Minibinder design against a Streptomyces condensation domain-containing protein

The target is a condensation domain-containing protein from Streptomyces, and the sequence used here may be just one domain of it.

Target sequence: MPETTQQKSHFAIVTAQTMTPSGPVLSTWTTGLTLPSTYTREQAFQAVMGEFVRTHPIMADHVILLFDLQRNEV

Starting binder, 94 residues: LSAVVRWVLRMLRSMIRSAANLIAVTEDPKERAALEREKRGLTSIRRRIARRGEVTPEDVEELIAEATGMSEEDREVLREFLLELLEEEAAAAQ

Predicted structure:
């Protein structure tokens, strides 16, 4: 049977580093997300990074080392 | 202020800014209202901690309750991390 699943329009990869009282933490986070076609690149960045911190508050005061956002195809 | 308290205040500031950024790009009124409530709750907690100069386990539970965007698994990880920081600080003060 063909698989029918929800498809996210975009896929994001974020690598970030933060300093905690327990020391440095480096993490790569990935997520699929659906972005309105009307979003600017800045709005898309805000949405991705907002969700990243909202789901991983330990990374709150981070430095971005890599941000890659592309359509979920290729 | 202790290193732990300063770090928790910075974490809360970033959580508040993250909520504000999401509000700016969220069109659904119900979702936006929920984010506004989260932002206000986190702001209140941050101000209280800053005024007292200390973080308590009750404060940890309150901020976890406000982080409605986190899964229960992620909330447990955050709770344990924060409570361990408080425990280590209390032990060092002895």
């Amino acid at each position: 049977m063909p698989e029918t699943t929800q498809q996210k329009s975009h896929f994001a990869i974020v690598t970030a580093q933060t300093m905690t009282p327990s020391g440095p933490v480096l993490s790569t986070w990935t997520t699929g997300l659906t972005l309105p076609s009307t979003y600017t690149r800045e709005q898309a960045f805000q949405a991705v990074m907002g969700e990243f911190v909202r789901t991983h508050p330990i990374m709150a005061d981070h430095v971005i080392l890599l941000f890659d956002l592309q359509r979920n195809e290729v | 202020l202790s290193a732990v308290v300063r770090w928790v205040l910075r974490m809360l500031r970033s959580m508040i800014r993250s909520a504000a950024n999401l509000i700016a790009v969220t069109e659904d009124p119900k979702e936006r209202a929920a984010l506004e409530r989260e932002k206000r709750g986190l702001t209140s907690i941050r101000r209280r901690i800053a005024r007292r100069g200390e973080v308590t386990p009750e404060d940890v539970e309150e901020l976890i309750a406000e982080a409605t965007g986190m899964s229960e698994e992620d909330r447990e990880v955050l709770r344990e991390f924060l409570l361990e920081l408080l425990e280590e600080e209390a032990a060092a003060a002895q």

The site on the target takes in a helical stretch from Q43 to T55, loop residues Y39, P57, I58, A60 and D61, and a segment where the strand residue M19 leads into T20, P21 and S22. The binder meets it with helices 1, 2 and 4 and a loop. All structures and effects described here are computed, and none has been confirmed by experiment.

Each variant is made from the template, meaning the best design so far, and is compared with it. Swaps are always in the binder.

The first variant pairs M11F in helix 1 with F81Y in helix 4. M11 lies against target P57 and A60, and F81 against target T20 and I58. Predicted binding is much weaker, and the model cannot place the binder with confidence. A rigid ring or an added hydroxyl could each disturb close packing, but their effects cannot be separated here.

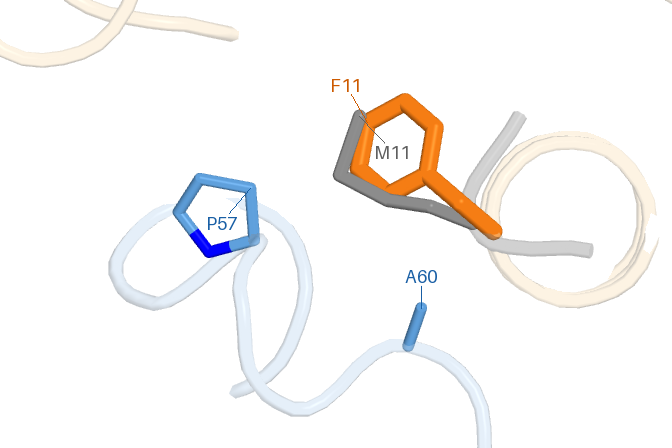
Close-up of M11F by target P57 and A60, with the old side chain in gray, the new one in orange and target residues in blue. Throughout, dashed lines are the polar contacts of just the one model drawn; the text follows the consensus of the predictions, so the two can differ.

V25T is combined with F81L. V25, in helix 1, touches target Y39, Q43 and A47 and makes a backbone hydrogen bond to Y39, while F81 covers target T20 and I58. The modelled interaction gets weaker, with no dependable pose. Both swaps reduce nonpolar surface, and either may be responsible.

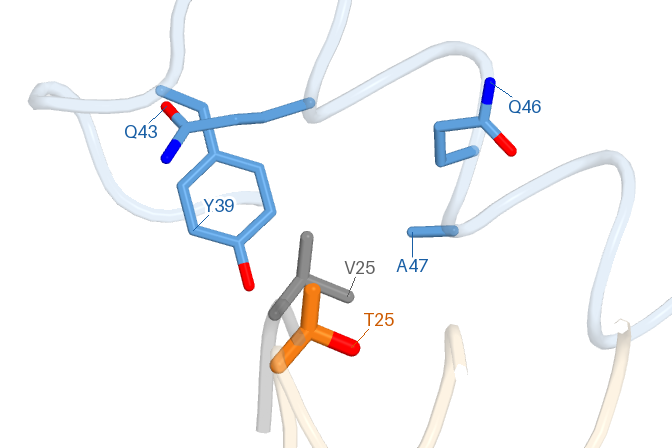
V25T beside target Y39, Q43, Q46 and A47.

L85F puts a ring in helix 4 where leucine rests on target P21. The swap is predicted to be deleterious, and the binder's position becomes uncertain. Aromatic rings often stack well on proline, but this one may be too bulky for the space.

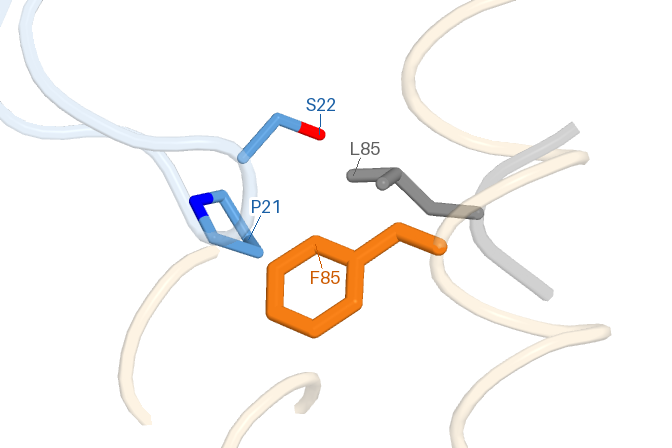
L85F near target P21 and S22.

M15F replaces a helix 1 methionine that leans on target P57. Predicted binding is far weaker, and no reliable complex emerges. Methionine can bend to fit a narrow gap, which a flat, rigid ring probably cannot do here.

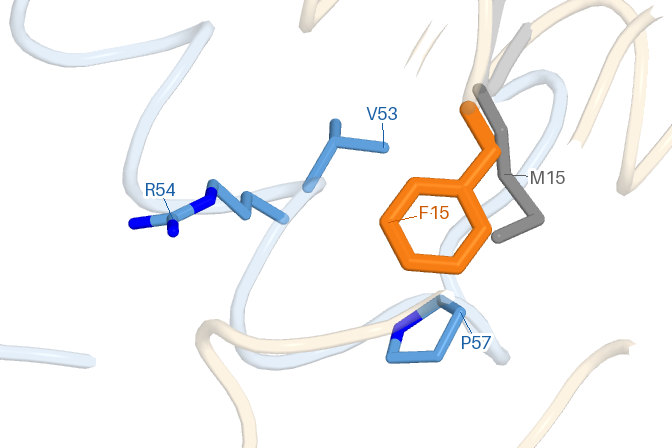
M15F with target V53, R54 and P57.

V25W greatly enlarges the side chain that meets target Y39, Q43 and A47. The change is predicted to be neutral, so the template stays. The tryptophan touches only Q43, and the hydrogen bonds from this position to target Y39 and from binder T68 to target R54 are gone. The position seems to have room for bulk without rewarding it.

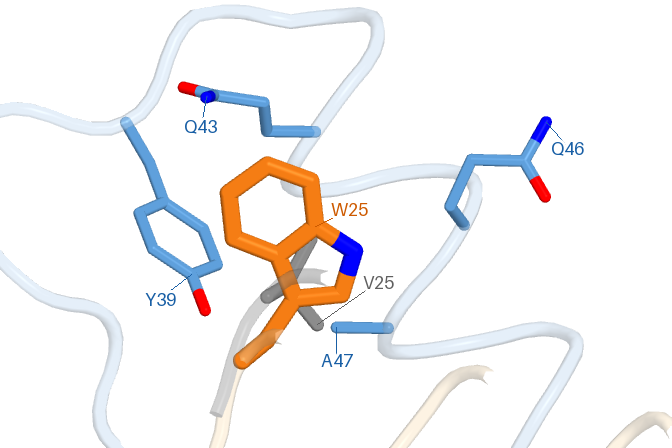
V25W shown with target Y39, Q43, Q46 and A47.

In the binder's loop, M70Q makes a polar residue of a methionine that contacts target T55 and P57. Predicted binding is about the same. Glutamine, which is similar in length, reaches both residues, suggesting that this spot does not require a nonpolar side chain.

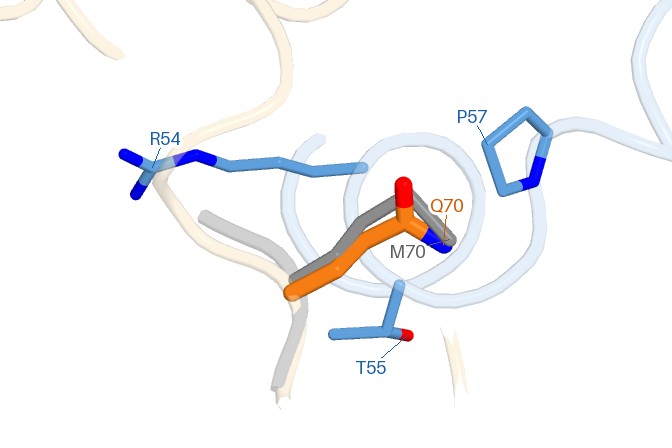
M70Q next to target R54, T55 and P57.

M11D introduces a short, negatively charged side chain where methionine meets target P57 and A60. The modelled interaction gets much weaker, leaving no trustworthy pose. A carboxylate is costly to bury against nonpolar residues, and it may also be repelled by target D61 nearby.

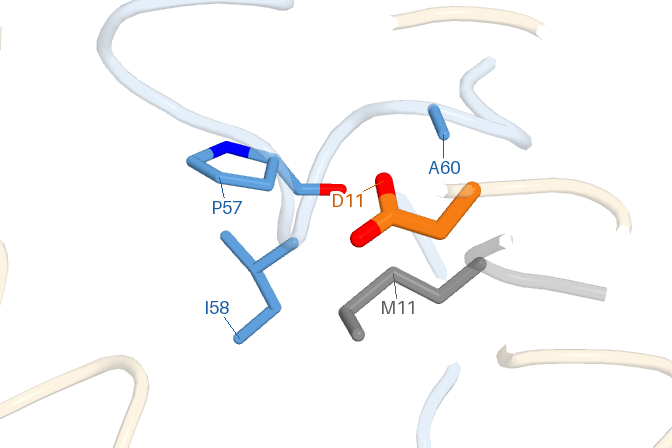
M11D alongside target P57, I58 and A60.

F81N exchanges the ring lying on target T20 and I58 for a small amide. Predicted binding is weaker, and the model does not settle on a placement. Asparagine probably leaves much of that surface uncovered and offers little to the hydrocarbon side chain of I58.

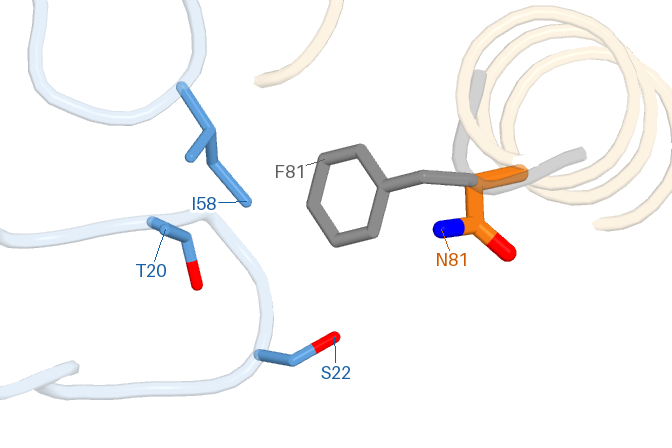
F81N by target T20, S22 and I58.

L85V shortens the leucine on target P21. The modelled interaction is essentially unchanged. Valine still touches P21, and binder F81 picks up a contact with target S22. Taken with L85F, this suggests that a modest aliphatic side chain is enough here.

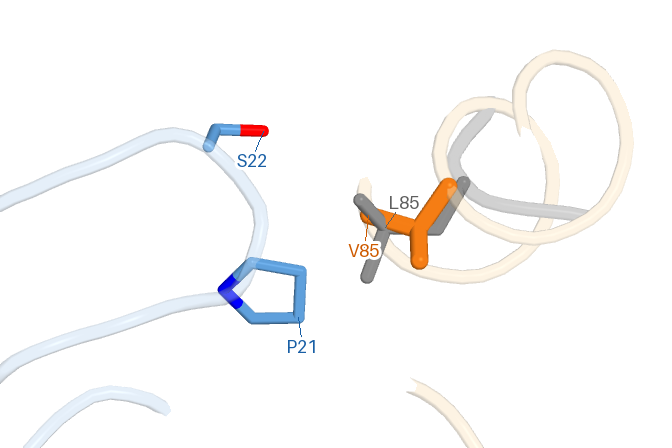
L85V with target P21 and S22.

M70I places a branched side chain in the loop position that touches target T55 and P57. It is predicted to be neutral. Isoleucine keeps P57 and lets go of T55, so the T55 contact appears to contribute little.

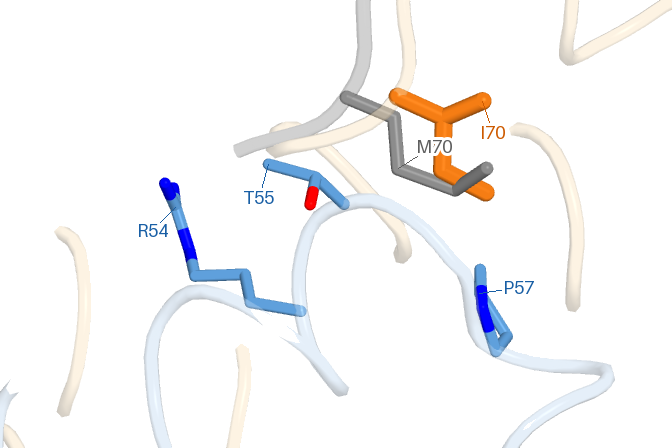
M70I near target R54, T55 and P57.

With F81I, the residue against target T20 and I58 stays nonpolar but loses its ring. The swap is predicted to be deleterious, and the pose is uncertain. Hydrophobicity alone does not seem to suffice, perhaps because isoleucine lacks the reach and broad face of phenylalanine.

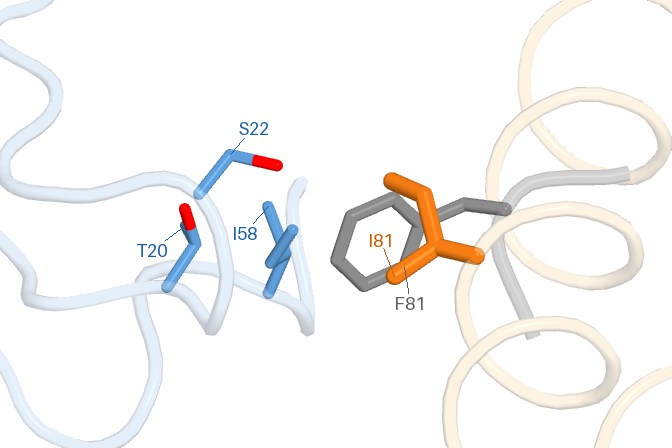
F81I beside target T20, S22 and I58.

V25I adds one carbon to the valine that touches target Y39, Q43 and A47. Predicted binding is stronger, and this variant becomes the template. Isoleucine keeps the backbone hydrogen bond to Y39 and packs against Y39 and A47, though its Q43 contact drops out, as does that of binder L22 with target R54. The contacts do not explain the gain. Possibly the slightly larger side chain fits more snugly without displacing the backbone bond, which tryptophan lost.

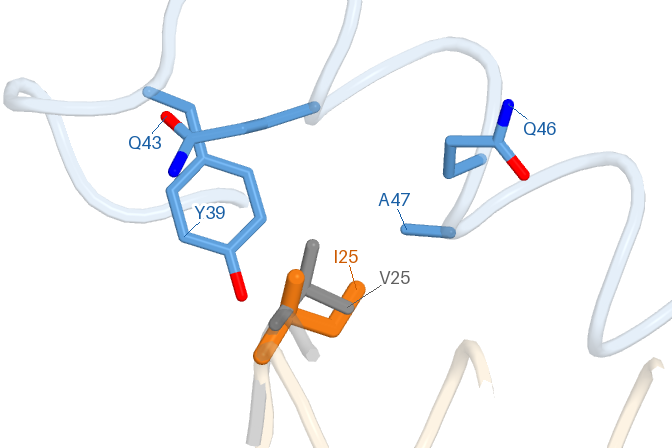
V25I among target Y39, Q43, Q46 and A47.

M11V and L22A together shrink two helix 1 residues. M11 touches target P57 and A60, and L22 lies on target A47 and G50. The modelled interaction gets weaker. V11 retains only P57, and A22 just grazes target R54. Binder S18 loses its hold on target G50 and V53, and binder I25 its hydrogen bond to target Y39, although binder V4 now reaches target P21. Helix 1 seems to sit less well, but neither swap can be singled out.

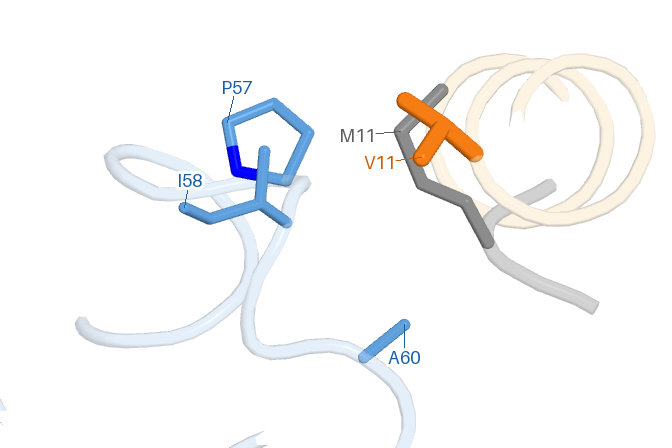
M11V with target P57, I58 and A60.

F81L now comes on its own, replacing the ring over target T20 and I58. Predicted binding is weaker. Leucine holds I58 but not T20, and binder L78 loses its own contact with target I58. The ring probably both spans the two target residues and supports the packing next to it.

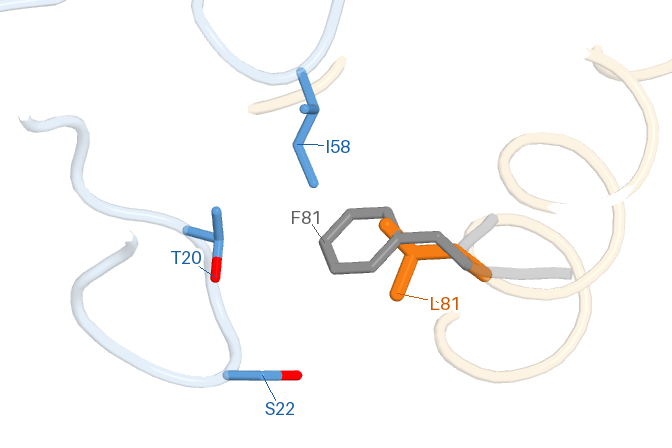
F81L next to target T20, S22 and I58.

E38K reverses the charge of a helix 2 glutamate that forms a salt bridge with target R54. The swap is predicted to be strongly deleterious. Lysine hardly contacts R54, and binder L35 comes away from it too, while binder V4 gains target P21. The likely cause is that an attraction has become a repulsion between two positive side chains.

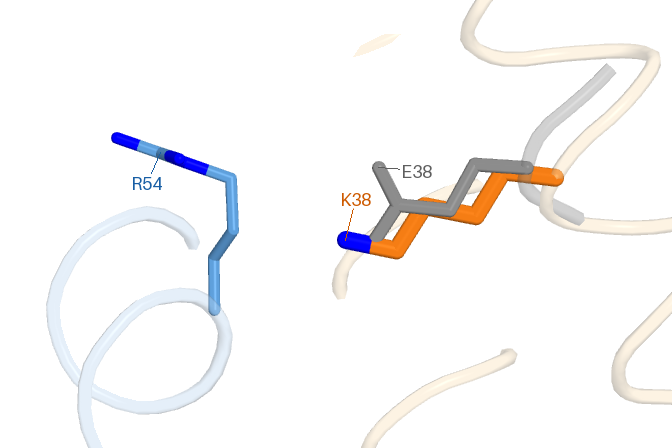
E38K and target R54.

W7F alters a helix 1 tryptophan that packs against target T20, P21 and I58 and hydrogen bonds to the backbone of target M19. The modelled interaction gets weaker. Phenylalanine touches T20, P21 and I58 as before but has no ring NH to donate, and the missing bond plausibly accounts for much of the loss. Binder L78 also slips off target I58, while binder V4 meets target P21.

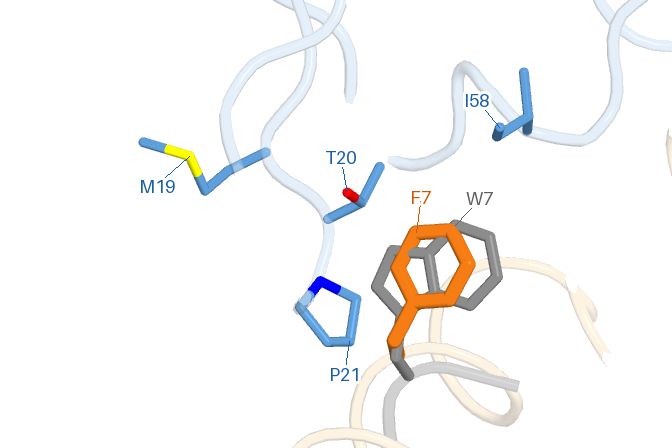
W7F by target M19, T20, P21 and I58.

M15F returns, this time on the I25 template, again replacing the methionine on target P57. Predicted binding is much weaker, with no credible placement. The same result in two backgrounds points to a local problem, most likely crowding by the ring.

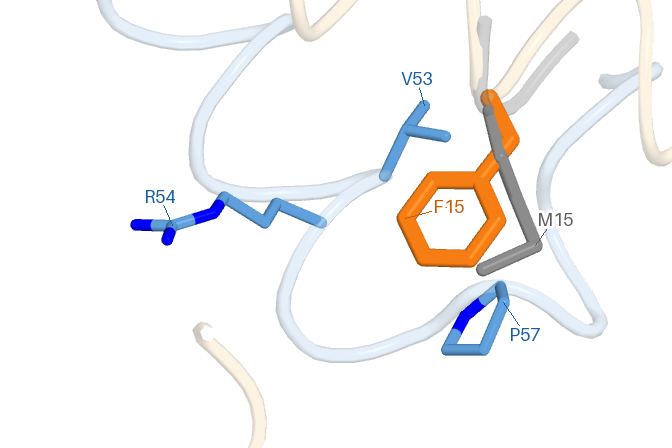
M15F beside target V53, R54 and P57.

F81S leaves a very small polar residue in place of the ring on target T20 and I58. The modelled interaction gets far weaker, and the binder has no well-defined position. Serine is the smallest replacement tried here and presumably leaves the largest gap.

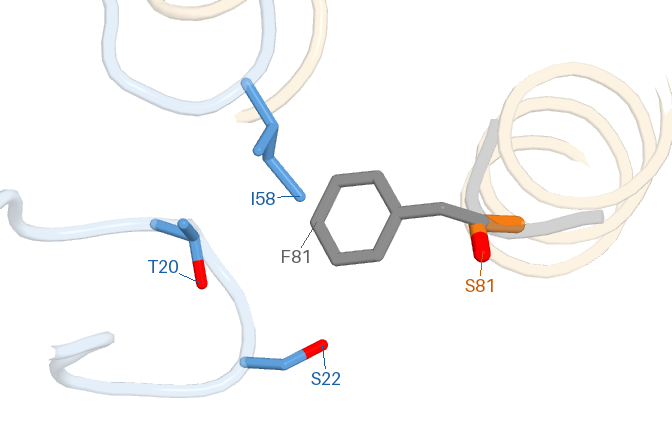
F81S near target T20, S22 and I58.

N21D in helix 1 is paired with L78F in helix 4. Binder N21 has no stable contact with the target, and L78 touches target P57 and I58. Predicted binding is much stronger, and both swaps enter the template. D21 packs against target Q46, and F78 keeps P57 and I58. Binder V4 gains target P21, S14 gains target D61 and L22 regains target R54, while binder M11 loses target A60 and S18 its hydrogen bond to target G50. The ring may cover P57 and I58 more fully, and the aspartate may extend the interface along the target helix, but neither swap is tested alone.

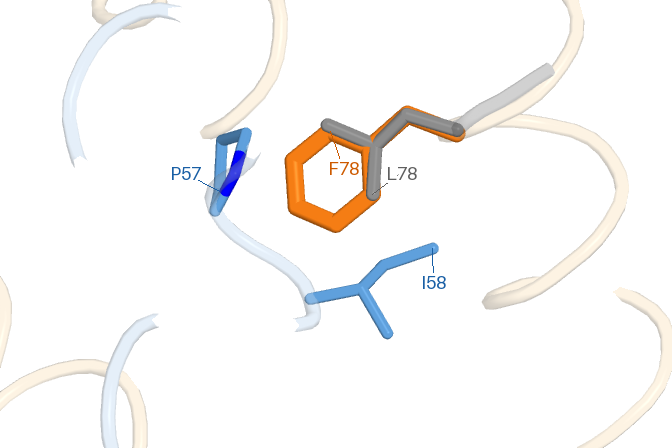
L78F with target P57 and I58.

This variant is the best design overall. It carries N21D, V25I and L78F, its predicted binding is far stronger than that of the starting binder, and its interface is modelled with confidence.

Final binder: LSAVVRWVLRMLRSMIRSAADLIAITEDPKERAALEREKRGLTSIRRRIARRGEVTPEDVEELIAEATGMSEEDREVFREFLLELLEEEAAAAQ

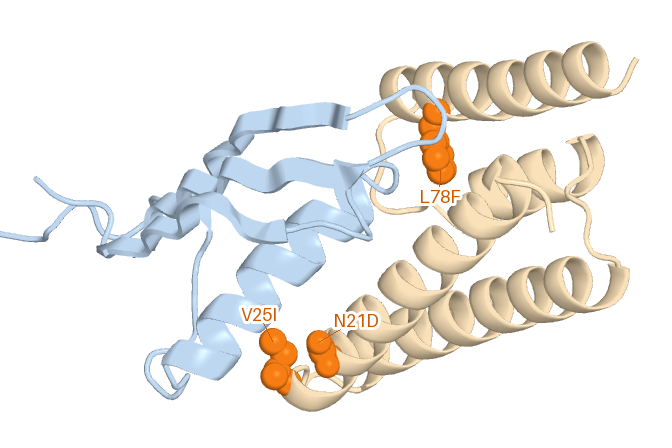
The whole final complex, with the target in pale blue, the binder in pale orange and side chains that differ from the start as orange spheres.

For this target, the predictions favor close nonpolar packing around target P57, I58, T20 and P21. Binder position 81 does best with phenylalanine, and position 7 with tryptophan, which also hydrogen bonds to the backbone of target M19. Flexible methionines suit binder positions 11 and 15 over target P57. Phenylalanine at 78 is favored together with aspartate at 21, though their separate contributions are unknown.

Along the target helix, the predictions favor glutamate at binder position 38 to pair with target R54, and isoleucine at 25 against target Y39 and A47. The best design also keeps binder L22 on target G50 and R54, and a salt bridge from binder R10 to target D61, but neither is tested in isolation. There is more freedom at binder position 70, which accepts glutamine or isoleucine, and at 85, which accepts valine. The changes to avoid in the binder are a positive charge at 38, aspartate at 11, phenylalanine at 7, 15 or 85, and smaller side chains at 81, whether polar or nonpolar.